# Designing a minibinder against a Corynebacterium YbjN domain-containing protein

The target is a YbjN domain-containing protein from Corynebacterium.

Target sequence: MSDYTSDHSNHTGELTTSVPDGVLQPLSRHRVMAALETLGYAYTVDRDRRVSGDWGTATFGFDISGPDECFFSVRGYWDRYLPAERYADMLEHANNWNNGHYMPMAAVVSDPDGDLHFVTDYAVDYGYGATDEQICRHIERALSPAGTFFEELDDLFPDSVHL

Starting binder: MLEKLIERFQELIEGLEKGDISFVERNAWRFIRDAFIAAEKLRKDEDNPEELEELKELVREFKRKYREKKKEYQKRR

Predicted complex (target, then binder):
Amino acid sequence: MSDYTSDHSNHTGELTTSVPDGVLQPLSRHRVMAALETLGYAYTVDRDRRVSGDWGTATFGFDISGPDECFFSVRGYWDRYLPAERYADMLEHANNWNNGHYMPMAAVVSDPDGDLHFVTDYAVDYGYGATDEQICRHIERALSPAGTFFEELDDLFPDSVHL
Amino acid sequence: MLEKLIERFQELIEGLEKGDISFVERNAWRFIRDAFIAAEKLRKDEDNPEELEELKELVREFKRKYREKKKEYQKRR
Repeated sequence: MSDYTSDHSNHTGELTTSVPDGVLQPLSRHRVMAALETLGYAYTVDRDRRVSGDWGTATFGFDISGPDECFFSVRGYWDRYLPAERYADMLEHANNWNNGHYMPMAAVVSDPDGDLHFVTDYAVDYGYGATDEQICRHIERALSPAGTFFEELDDLFPDSVHL
Repeated sequence: MLEKLIERFQELIEGLEKGDISFVERNAWRFIRDAFIAAEKLRKDEDNPEELEELKELVREFKRKYREKKKEYQKRR
């Protein structure tokens, strides 16, 4: 069978319901939702139009940001927190993760009240757009290892407080 | 910025009072995330020490009320 690249889409992009794989397009919330659906992941959209989903003991946000809406971030948030006294132990754990994993980054962050939270983050600047495949890969690379990171935390920090 | 967080705090507490626990549990982390973002913005603006203190108190009050109401609701089960 001959290899044809002859799918000529019409010249008005508004009338086209699909774009061929490998085409860079601006990020959008709709494209992120479509990627989650393609991967088979459940999600919700809040009143501020932010996309999120729950996995085990963590919630993940799927956010587009930046002045040109070119940054796509997948952030995981542990469903617990610890008092400030635990900073050194939490930081050591996050640093051990980061030393063994290129992505996602694990961090210990302080809320305004001074309590400590584990978070993960994988963010990329798609300055010239992203393909649908890139968005799907970004989500997969963020979620699977972050799930591993969060899975053990309850046992490692049994003194943590449920949010 | 702070007014929006106060509004969300009120929505979450109302959800707890009504027993809509699944909504509140899914959205509690969003309140904390938004408070974290607000704190970062306020630290960049050196003229807002009072607003930072108000934000700190709002987060403390949310954690206290949320834990109390969540425990009360779980005992009813």

All structures and binding effects described here are computed predictions that have not been tested by experiment.

## Helices 3 and 1

Q: In trial 1, what happens when binder helix 3 receives K63R and R67L?

A: The variant is predicted to bind worse. In the parent, the best design so far, Lys63 lies against target Tyr81 and forms salt bridges with target Asp111, Asp113 and Asp115, while Arg67 only grazes the target. The variant cannot be placed reliably. Disturbing the lysine's acidic site is a plausible cause, but this trial cannot separate the mutations, and both are dropped.

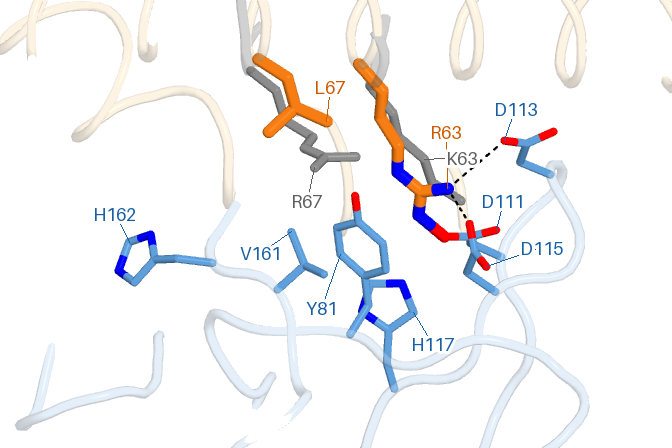
K63R and R67L near target Tyr81, Asp111, Asp113 and Asp115, with old side chains in gray, new ones in orange and target residues in blue. Throughout, dashed lines are the polar contacts of just the one model drawn; the text goes by what most predictions agree on, which may be fewer bonds.

Q: Trial 2 makes R8H in helix 1. How does binding respond?

A: The mutation is predicted to be neutral. Binder Arg8 pairs with target Asp48 but also sits near the positive target residues Arg47 and Arg50. His8 makes no lasting contact, so attraction and repulsion may disappear together and roughly cancel. The parent stays.

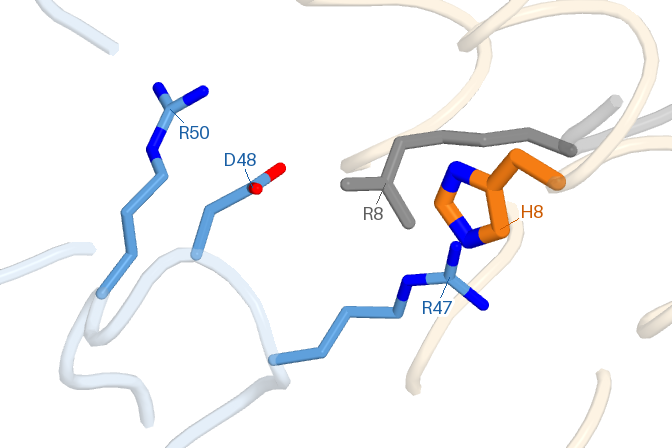
R8H beside target Arg47, Asp48 and Arg50.

## Helix 2 and the target's sheet

Q: What does A35V, in helix 2, do in trial 3?

A: Predicted binding is about the same. Valine rests against target Pro112 just as alanine does, and binder Phe36 gains contact with target Tyr77. There seems to be room for a little more bulk, but no reward for it, so Ala35 remains.

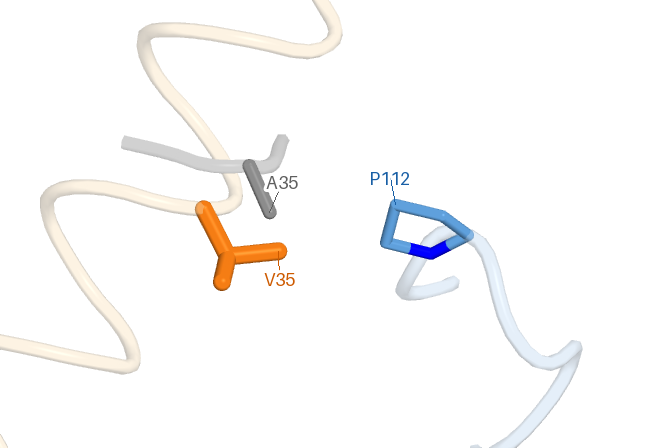
A35V next to target Pro112.

Q: Trial 4 combines R8F in helix 1 with R30V in helix 2. What follows?

A: The pair is expected to leave affinity roughly unchanged, though the variant's pose is uncertain. Valine cannot reproduce binder Arg30's hydrogen bonds to target Thr44 and Ser52 or its salt bridge to target Asp46, and Phe8 cannot pair with target Asp48. These contacts do not explain the even result. Neither mutation is kept.

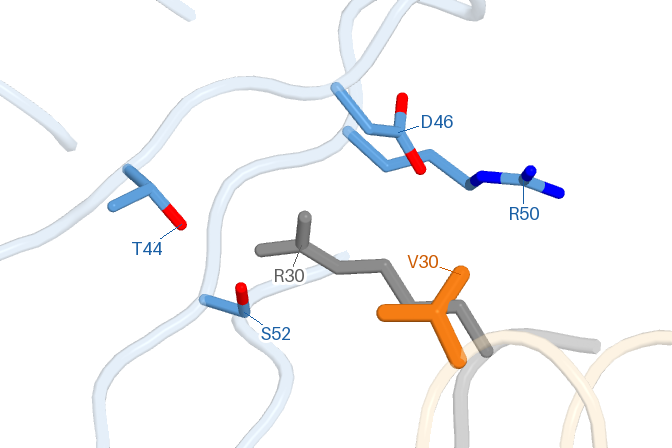
R30V with target Thr44, Asp46, Arg50 and Ser52.

Q: How do R8L and A28L fare together in trial 5?

A: They are predicted to be neutral, again without a dependable pose. Leucine removes the charge at binder position 8 and adds bulk at position 28 in helix 2, where alanine only brushes target Leu163. Whether Leu28 makes a better hydrophobic contact is unknown, and the parent is retained.

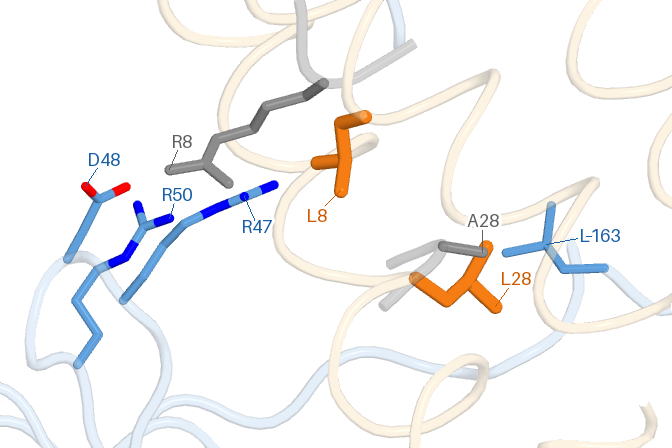
R8L and A28L with target Arg47, Asp48, Arg50 and Leu163.

Q: Trial 6 introduces I32S in helix 2. What is the effect?

A: The modelled interaction hardly changes. Binder Ile32 touches target Leu163, whereas the small, polar serine sits against target Tyr77, as binder Phe36 now does too. Binder Lys4 loses its salt bridge to target Asp48, and binder Arg30 its hydrogen bond to target Thr44. Gains and losses may balance, and Ile32 stays.

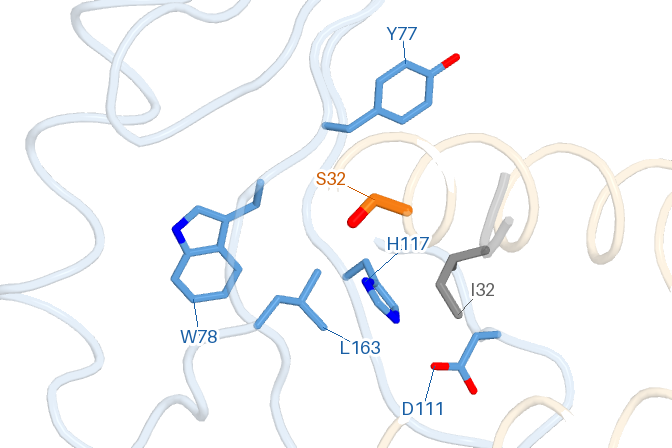
I32S among target Tyr77, Trp78, His117 and Leu163.

Q: What comes of W29R, also in helix 2, in trial 7?

A: This mutation is expected to enhance affinity. Binder Trp29 lies across target Ser52, Thr59 and Tyr77. Arginine keeps the Thr59 contact and reaches target Asp79 to form a salt bridge, which suggests that this acidic edge of the sheet suits a long, positive side chain. Other contacts shift too: binder Phe36 meets target Tyr77, binder Asp34 comes close to target Asp46, and binder Ala35 and Ala39 leave target Pro112. The W29R variant becomes the parent.

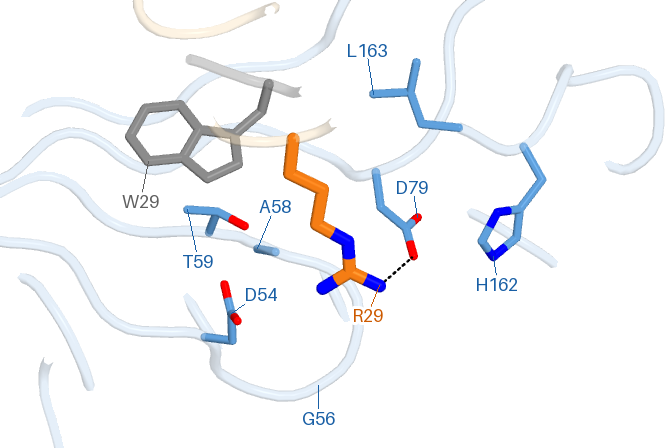
W29R near target Asp54, Thr59 and Asp79.

## Charge pairs and the Pro112 loop

Q: Trial 8 makes K63R alone. How does it compare with the new parent?

A: Predicted binding is much weaker, and no reliable pose emerges. Arginine preserves the charge, so charge alone cannot be enough. The compact ammonium group of binder Lys63 probably fits among target Asp111, Asp113 and Asp115 in a way that a broad, flat guanidinium group cannot. This could also account for trial 1. Lys63 is kept.

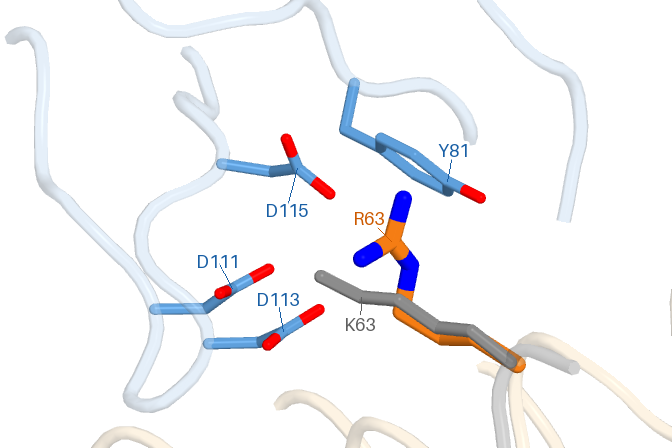
K63R, laid onto the parent's pose, with target Tyr81, Asp111, Asp113 and Asp115.

Q: In trial 9, what does E11D in helix 1 change?

A: The variant is predicted to bind about as well as the parent. Binder Glu11 forms a salt bridge with target Arg47, which the shorter aspartate scarcely reaches, so that bridge appears to contribute little. Binder Ala35 also regains contact with target Pro112. The mutation is not adopted.

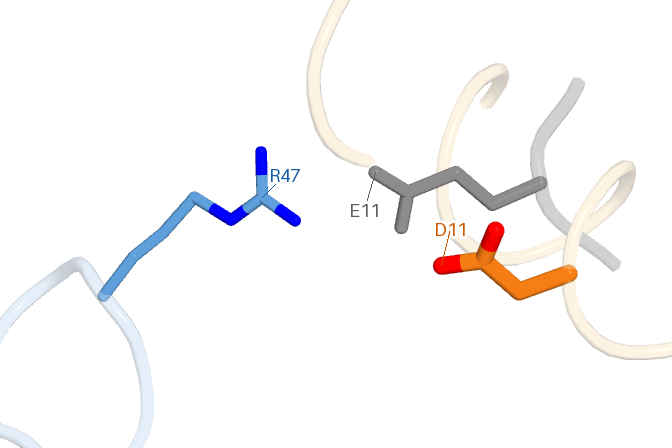
E11D opposite target Arg47.

Q: Trial 10 places D34G in helix 2. What is the result?

A: The modelled interaction gets stronger. Binder Asp34 has a salt bridge with target Arg50 but also lies near the negative target Asp46. Glycine gives up both and makes almost no contact. Relief from the repulsion may outweigh the lost bridge and glycine's usual cost to a helix. D34G joins W29R in the parent.

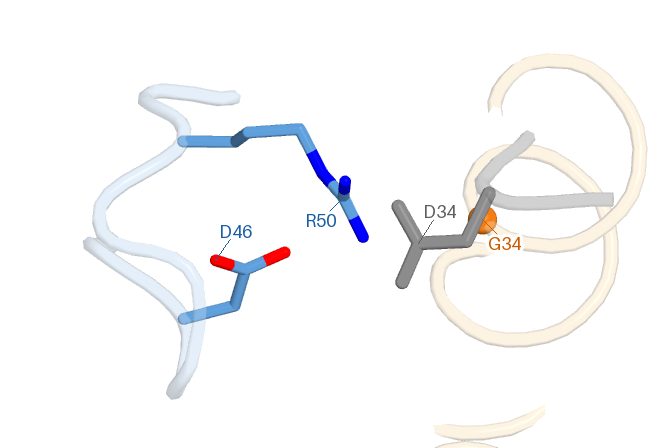
D34G near target Asp46 and Arg50.

Q: What does A35F do in trial 11?

A: It is predicted to be deleterious. Phenylalanine still contacts target Pro112, but the surroundings rearrange. Binder Leu55 loses Pro112 while binder Arg60 gains it, binder Arg29 leaves target Thr59 and touches target Leu163, and binder Arg30 loses a salt bridge to target Asp54. Since valine is tolerated in trial 3, the ring is probably too large to fit without shifting the binder. Ala35 stays.

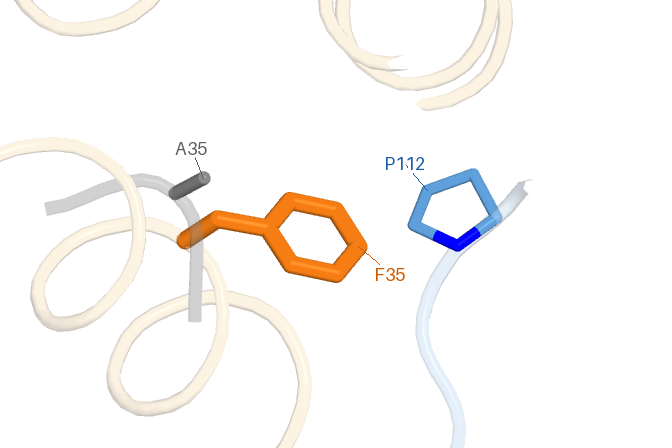
A35F against target Pro112.

Q: Trial 12 makes R33A in helix 2. How does the design fare?

A: It is predicted to bind far worse, and its pose is unresolved. Binder Arg33 forms a salt bridge with target Asp63 and lies against target Tyr77 and Arg50. Alanine can supply neither the charge nor the reach, which apparently matter much more than any repulsion from Arg50. The mutation is discarded.

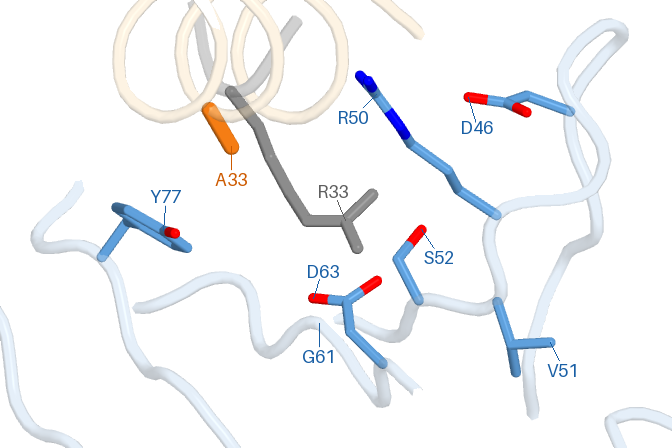
R33A over target Arg50, Asp63 and Tyr77.

Q: And what about R33K, in trial 13?

A: This too is expected to reduce affinity sharply. Lysine touches target Gly61 and Tyr77 but does not form the salt bridge to target Asp63. Together with trial 12, this suggests that the site needs arginine's length and guanidinium group, beyond just a positive charge. Arg33 remains.

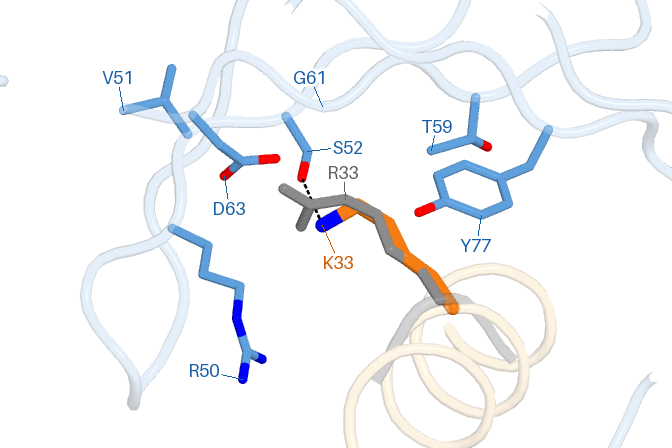
R33K over target Gly61, Asp63 and Tyr77.

## Helix 1 and the strand leading to Pro112

Q: Trial 14 pairs R8G in helix 1 with K56E in helix 3. What happens?

A: Predicted binding is far weaker, with no trustworthy pose. In the parent, Arg8 is near target Arg47 and Lys56 rests on target Pro112. Glu56 would bring negative charge toward a loop containing target Asp113, and earlier replacements at position 8 appear harmless, so K56E is the likelier cause. Glycine could also destabilize helix 1, however, and neither mutation is tested alone. Both are dropped.

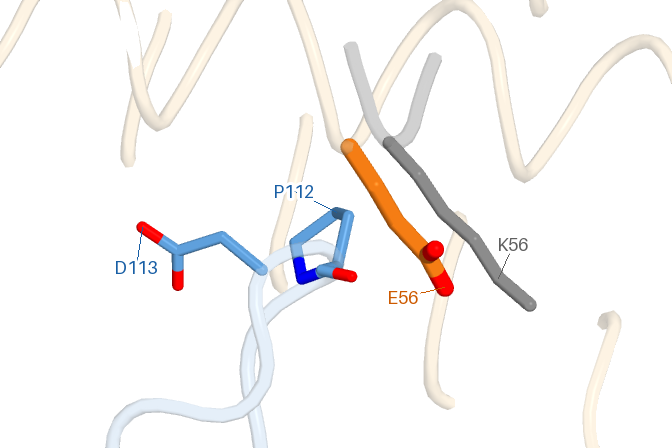
K56E beside target Pro112 and Asp113.

Q: What is the effect of E11M in trial 15?

A: The mutation is predicted to be neutral. The salt bridge from binder Glu11 to target Arg47 disappears, and methionine finds no stable partner. As in trial 9, the bridge seems dispensable. The parent is unchanged.

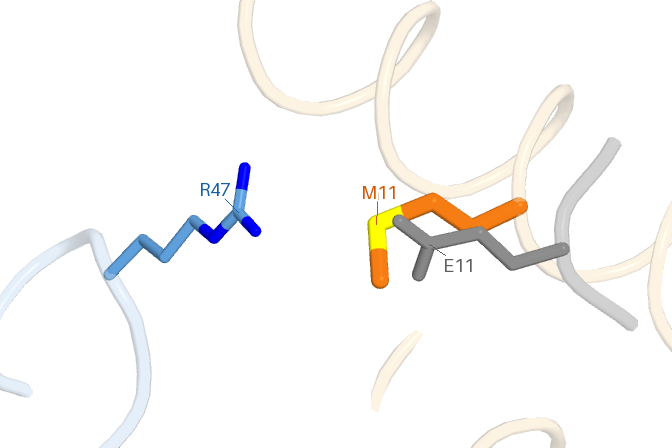
E11M opposite target Arg47.

Q: Trial 16 combines K4T in helix 1 with F36I in helix 2. How do they fare?

A: Together they are predicted to be beneficial. Thr4 replaces lysine's salt bridge to target Asp48 with a hydrogen bond and close packing. Ile36 keeps phenylalanine's contacts with target Tyr77, Val109, Asp111 and His117 but no longer touches Ser110. Elsewhere, binder Lys70 gains a hydrogen bond to the backbone of target His162, and binder Arg29 loses a salt bridge to target Asp54. The smaller side chains may let the helices sit more comfortably, but neither can be credited alone. Both are carried forward.

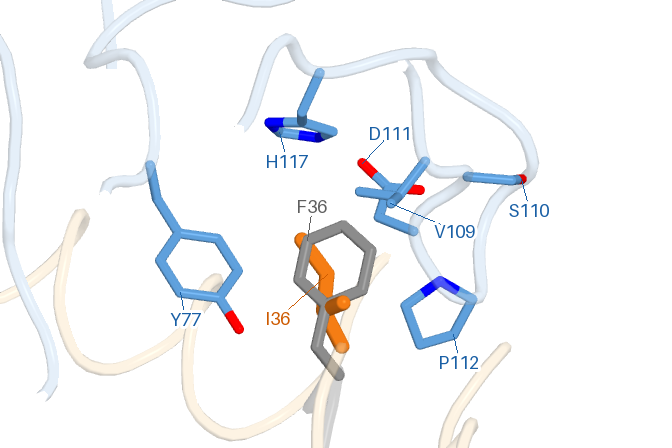
F36I among target Tyr77, Val109, Asp111 and His117.

## The interface as a whole

The best design carries K4T, W29R, D34G and F36I. It is predicted to bind far better than the starting binder, and its interface is modelled with confidence.

Final binder: MLETLIERFQELIEGLEKGDISFVERNARRFIRGAIIAAEKLRKDEDNPEELEELKELVREFKRKYREKKKEYQKRR

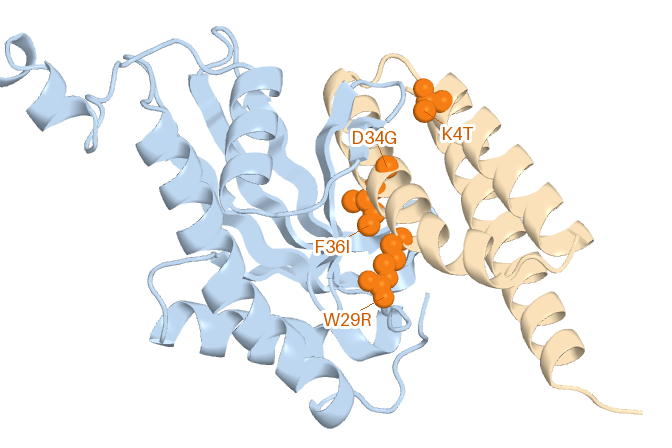
The final complex, with the target in pale blue, the binder in pale orange and the side chains that differ from the start as orange spheres.

The predictions favor a binder that meets this target's aspartates with well-matched positive side chains. Position 33 needs arginine to reach target Asp63, and position 63 needs lysine for the cluster of target Asp111, Asp113 and Asp115. Swapping arginine and lysine at either site is predicted to be very costly. Arginine is also favored over tryptophan at position 29, facing target Asp79.

Alongside these charges, the models favor a small residue at binder position 35 against target Pro112, and glycine over aspartate at position 34 near target Asp46. Isoleucine at 36, against target Tyr77 and Val109, is supported only together with threonine at 4. Binder positions 8, 11 and 32 look fairly tolerant. The predictions argue against a bulky ring at 35 and, less certainly, against negative charge at 56 beside the target's acidic loop.